Side-chain replacements in a minibinder against TusB

The target is the sulfurtransferase complex subunit TusB from Gammaproteobacteria.

Target sequence: MILHTLNTAGISDSFRDCLRMAQAGDAILLLGDGVYNAIPGSETALALRDCEAKVMALDTDVAAAGLDQRLGPTLLVDMDGFVGLTEYYPRQMAWY

Starting binder sequence: SLHVSFKRGEELVKEAEKVIKKKGPKSKEARRLKRIAAAFYFILLQTYVDMKDPELKKILKNNSAKVESFLPEMPKAYQESVRRLQKYLQ

A model of the two together, with the target as the first chain:
């Protein structure tokens, strides 16, 4: 069980590596510019939909990006939820 | 980018220090920021152990003492995990 954080937007080596490493039981938390990856219909959102990991986005980063209510079914977590994720997942990896 | 990811962790440490100075280390806001800063540090530390990025090592070493002072806000098992992995920074 790994918590992945993804900070970059668009199809990149980091994006591809994150999705390649992500397995069932893992989570992907979109942070910073990474929240743009979840815009419905985008190439990155289609790839995230197809991966087995649970995809989430940090609510304050979504708001800062101007994407409130535009990420469709993507689950939002707040900063306290983020801290809880780092307590729950035994392994963690940042993709940037 | 890589630079942006590392900056978030450092900015949170600085923000926590600012609030501690202004409102005291036991204030609700200070305690919350300590936990958030510790959480970002832990992710970067685990990433360093796996990837050995020298820029990550530098960021982690520069902030280790401050984050150590924040760790009591986290569960004890969390603190032990952080301290175990910090040995890789030596």
């Amino acid at each position: 069980m790994i918590l992945h954080t993804l900070n970059t937007a668009g199809i990149s080596d980091s994006f591809r590596d994150c999705l390649r490493m992500a397995q069932a039981g893992d989570a992907i938390l979109l942070l910073g510019d990474g929240v743009y990856n979840a815009i419905p219909g985008s190439e990155t959102a289609l790839a995230l939909r197809d991966c087995e990991a649970k995809v989430m986005a940090l609510d304050t980063d979504v708001a800062a990006a101007g994407l409130d209510q535009r990420l469709g079914p993507t689950l939002l977590v707040d900063m306290d939820g983020f801290v809880g994720l780092t307590e729950y997942y035994p392994r963690q990896m940042a993709w940037y | 980018s890589l630079h942006v990811s590392f900056k978030r962790g450092e900015e949170l440490v600085k923000e926590a220090e600012k609030v501690i100075k202004k409102k005291g280390p036991k204030s609700k806001e200070a305690r919350r920021l300590k936990r958030i800063a510790a959480a970002f540090y832990f992710i970067l530390l685990q990433t360093y152990v796996d990837m050995k990025d020298p820029e990550l090592k530098k960021i982690l070493k520069n902030n280790s003492a401050k984050v150590e002072s924040f760790l009591p806000e986290m569960p004890k098992a969390y603190q032990e995990s952080v301290r175990r992995l910090q040995k890789y920074l030596q």

All structures and changes in binding described here are computational predictions, with nothing measured at the bench.

Step 1. Introduce T47V into the starting design, the first parent, and the result is a large decline in predicted binding. In helix 2 of the binder, T47 makes a hydrogen bond to the backbone of target A94. Valine has nearly the same shape but a methyl in place of the hydroxyl, and the variant cannot be placed reliably on the target. This suggests that the hydrogen bond is an important anchor.

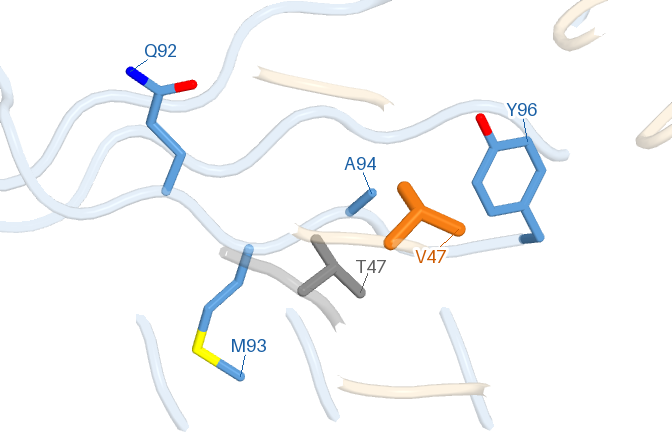
T47V near target Q92, M93, A94 and Y96, with the old side chain in gray, the new one in orange and target residues in blue. Throughout, dashed lines are the polar contacts of just the one model drawn; the text follows the consensus of the predictions, so the two can differ.

Step 2. Against the target, the F40D variant is predicted to perform far worse than the parent. Binder F40, also in helix 2, rests against a hydrophobic patch formed by target L31, M79 and F82. With aspartate there, no dependable complex emerges, probably because the ring's packing is gone and a charge would have to be buried among nonpolar groups.

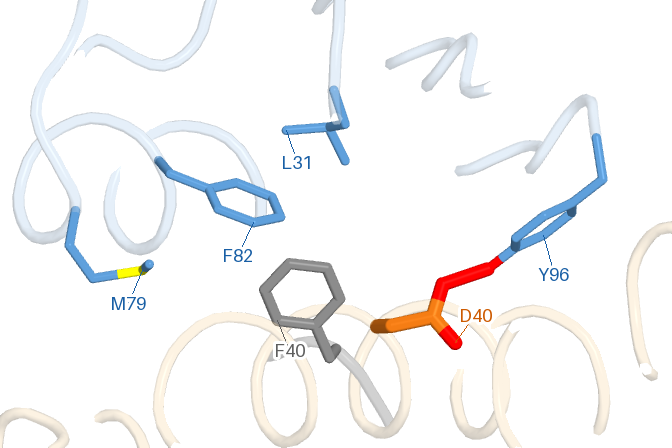
F40D with target L31, M79, F82 and Y96.

Step 3. Q46N makes the binder engage the target better, by prediction. In helix 2, Q46 lies against target R91 and Q92 and hydrogen bonds to the backbone of Q92. Asparagine, one methylene shorter, keeps only the packing with Q92. Elsewhere, binder I43 gains a contact with target T5, and binder F40 loses its contact with target L31. The shorter side chain may let the helix settle differently, but the contacts do not clearly explain the gain. Q46N is carried forward in the new parent.

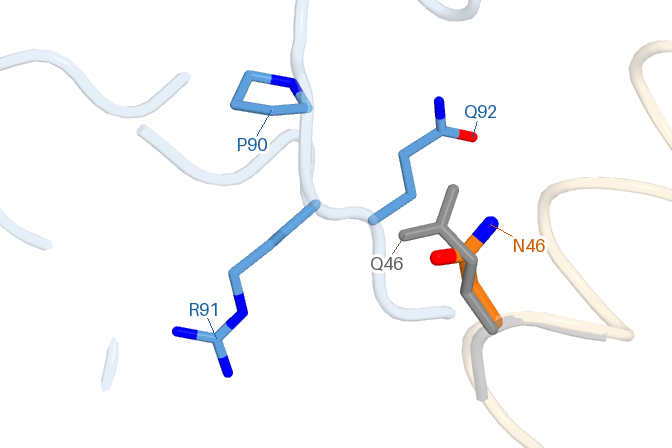
Q46N with target P90, R91 and Q92.

Step 4. The computed outcome of F40W for engagement of the target is a large loss. In the parent, F40 sits against target M79 and F82, whereas the tryptophan variant has no well-defined binding mode. The larger indole may simply not fit. Taken with F40D, this points to a site that selects for both nonpolar character and size.

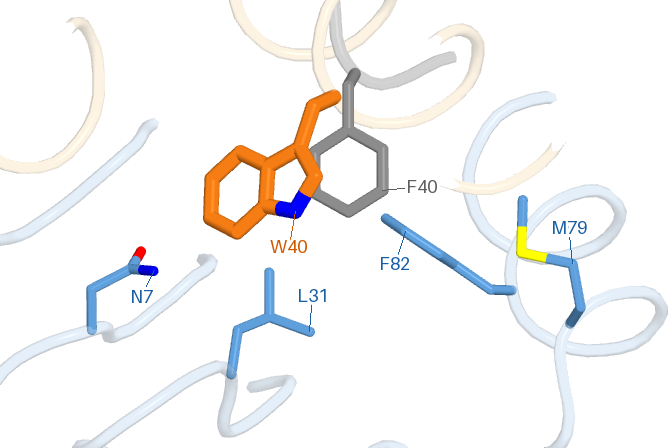
F40W with target N7, L31, M79 and F82.

Step 5. What L2F produces is weaker predicted binding. Binder L2, in the loop at the N-terminus, leans on target Y96, and phenylalanine does the same. Pairing two aromatic rings brings no benefit here, and the unchanged contact leaves the decline unexplained.

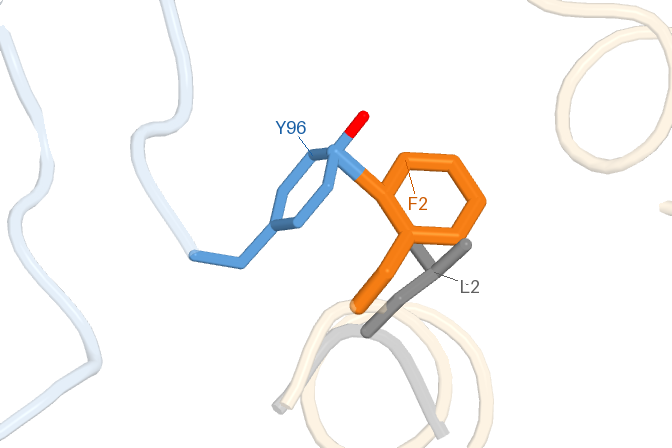
L2F with target Y96.

Step 6. Introduce A39L and modelled binding falls steeply. The methyl of binder A39, in helix 2, nestles among F82, V83 and T86 on a target helix. The leucine variant finds no convincing position on the target. Alanine lets two helices approach closely, and a bulkier group would be likely to hold them apart.

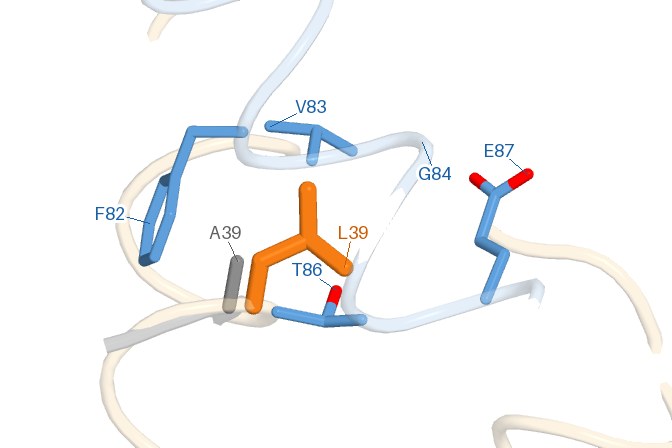
L2's helix 2 neighbour in the design, position 39, shown as A39L laid onto the earlier design's pose, with target F82, V83, G84, T86 and E87.

Step 7. The L56R variant is expected to perform far worse against the target than the parent. Binder L56, in helix 3, only grazes target Y96, yet with arginine the arrangement of the complex becomes uncertain. So slight a contact hardly accounts for the loss. The leucine may support the binder's own hydrophobic packing, which a long charged side chain could disturb.

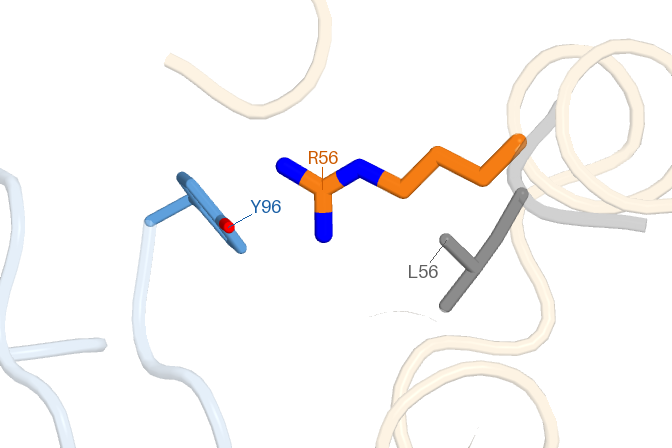
L56R with target Y96.

Step 8. I43V makes the design bind the target far better in the prediction. In helix 2, I43 touches target T5, F82, T86, Q92 and A94, while valine retains only F82. It remains hydrophobic and beta-branched with one carbon fewer. One reading is that isoleucine crowds this spot and valine lets the rest of the helix seat more comfortably, so touching more residues need not mean fitting better. I43V joins Q46N in the parent.

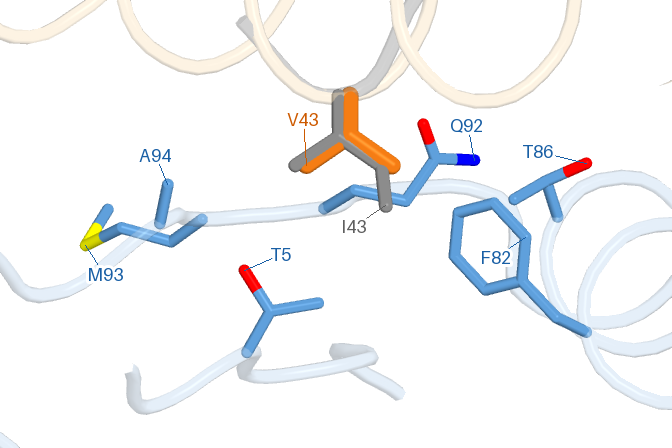
I43V with target T5, F82, T86, Q92, M93 and A94.

Step 9. The outcome of P75I is a large loss in predicted engagement. Binder P75 lies in the loop before helix 4, against target E87, and the isoleucine variant yields no trustworthy complex. Proline restricts the backbone, so it may matter as much for shaping this loop as for its direct contact.

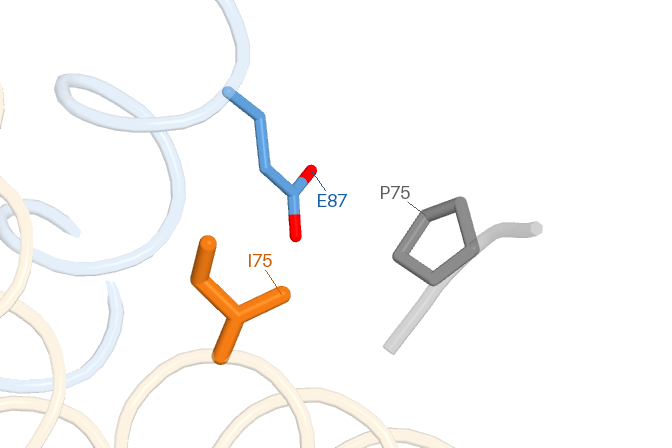
P75I laid onto the earlier design's pose, with target E87.

Step 10. What Y78N produces is much weaker computed binding. From helix 4, binder Y78 hydrogen bonds to target T86 and lies against both T86 and E87. Asparagine only brushes them, and binder M74 also loses its contact with E87. An amide can form hydrogen bonds, but it appears to lack the reach and broad surface that tyrosine supplies here.

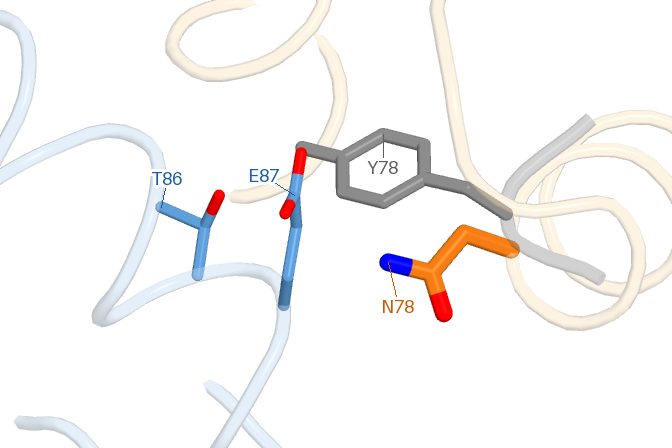
Y78N with target T86 and E87.

Step 11. Introduce A39S and what follows is a large drop in predicted binding. Serine keeps the alanine's contacts with target F82, V83 and T86 and adds a hydrogen bond to T86, so the contacts alone do not explain the result. Possibly, stripping water from a hydroxyl in this tight, largely nonpolar site costs more than the new bond returns.

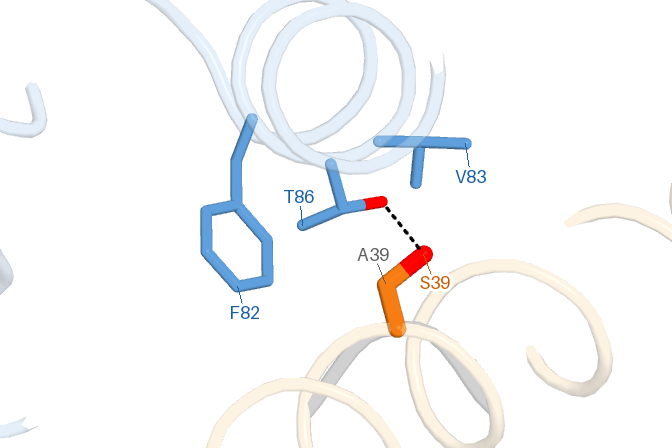
A39S with target F82, V83 and T86.

Step 12. Against the target, the F42L variant is modelled as far worse than the parent. Binder F42, in helix 2, lies against target Q92, and with leucine the binder has no reliable placement. Hydrophobicity alone seems insufficient, perhaps because a flat ring covers the glutamine better than a branched chain can.

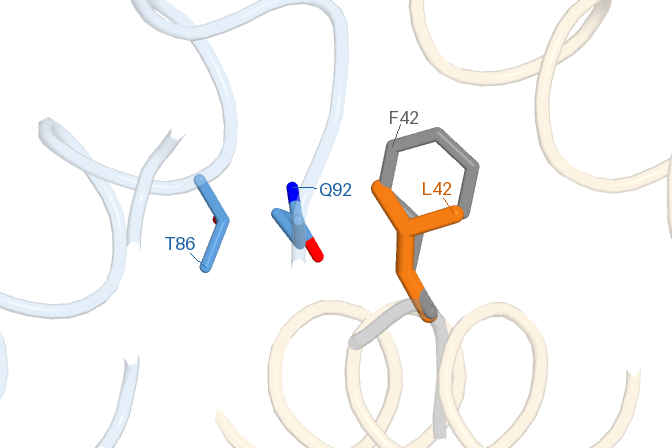
F42L with target T86 and Q92.

Step 13. R35Y makes the design a far poorer predicted binder. In helix 2, R35 contacts target V83, presumably through the nonpolar stretch of its side chain. The tyrosine variant does not settle into a credible complex. A rigid ring may be unable to follow the path of the flexible arginine, and the lost positive charge could also matter near the target's acidic residues.

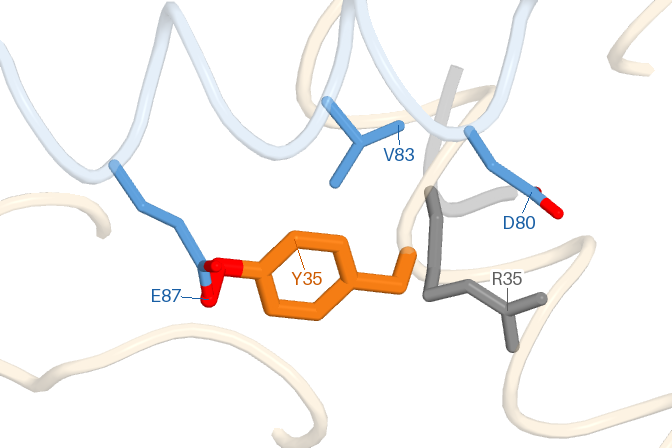
R35Y with target D80, V83 and E87.

Step 14. The outcome of F6M for predicted engagement is essentially no change. Binder F6, in helix 1, rests on target Y96, while methionine makes no persistent contact with the target. This ring contact therefore appears dispensable. With no gain, the parent keeps F6.

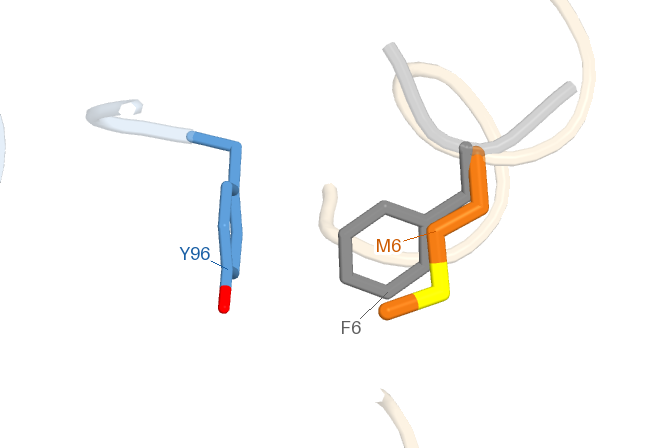
F6M with target Y96.

Step 15. What Y78T produces is much weaker modelled binding. The tyrosine's hydrogen bond and packing with target T86 disappear, and threonine scarcely reaches target E87. Binder M74 again loses its contact with E87. As with asparagine, a short polar group seems unable to stand in for a hydroxyl held out on an aromatic ring.

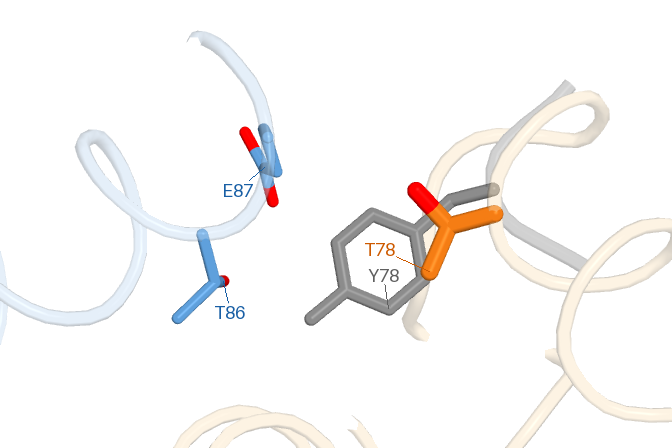
Y78T with target T86 and E87.

Step 16. Introduce D50F and there is no appreciable shift in predicted binding. Binder D50, in helix 2, forms a salt bridge with target R91 and touches target M93. Phenylalanine gives up the salt bridge and lies against target M21 and M93. The new nonpolar packing plausibly offsets the lost charge pair. The parent keeps D50.

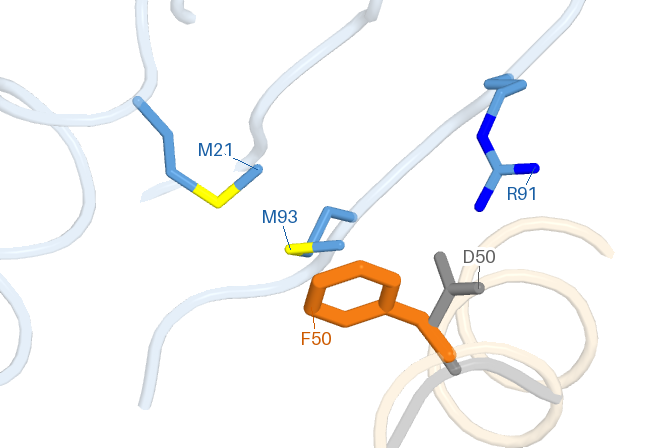
D50F with target M21, R91 and M93.

Step 17. The A39E variant is predicted to perform far worse than the parent. Where alanine fits among target F82, V83 and T86, glutamate brings both bulk and charge, and no dependable binding mode remains. Together with leucine and serine, it suggests that this position needs a side chain that is both very small and nonpolar.

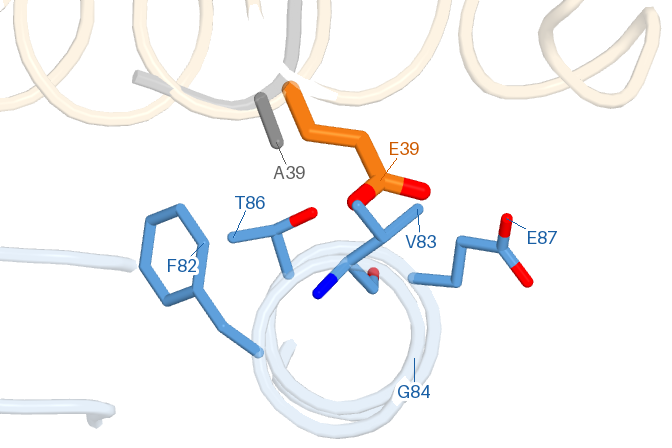
A39E laid onto the earlier design's pose, with target F82, V83, G84, T86 and E87.

The best design overall is Q46N+I43V, which has a confidently modelled interface and is predicted to bind far better than the starting design.

Final binder sequence: SLHVSFKRGEELVKEAEKVIKKKGPKSKEARRLKRIAAAFYFVLLNTYVDMKDPELKKILKNNSAKVESFLPEMPKAYQESVRRLQKYLQ

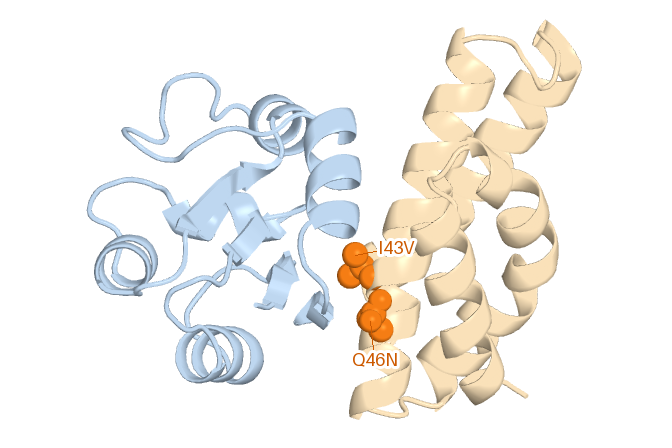
The whole final complex, with the target in pale blue, the binder in pale orange and the side chains changed by Q46N+I43V as orange spheres.

The predictions favor a binder whose helix 2 fits closely across the target's helical residues M79, F82, V83 and T86 and its strand from R91 to A94. On the binder, that means alanine at 39, phenylalanine at 40 and 42, valine over isoleucine at 43, and asparagine over glutamine at 46. They also favor a threonine at 47 to hydrogen bond with the backbone of target A94, and arginine over tyrosine at 35. Outside this helix, binder P75 and Y78 are preferred against target E87, with the tyrosine also bonding to T86, and binder L56 is worth keeping despite its marginal contact.

There is more freedom at binder position 6, which accepts methionine, and at 50, where a salt bridge and nonpolar packing fare about equally, while leucine is preferred to phenylalanine at 2. The salt bridges from binder R8 and R32 to target D61 and D80 persist in the final model, but their importance is untested. The predictions argue against extra bulk or charge at binder positions 39 and 40, even a small hydroxyl at 39, and short polar side chains at 78. Both predicted gains come from removing a single carbon from a helix 2 side chain while keeping its chemistry.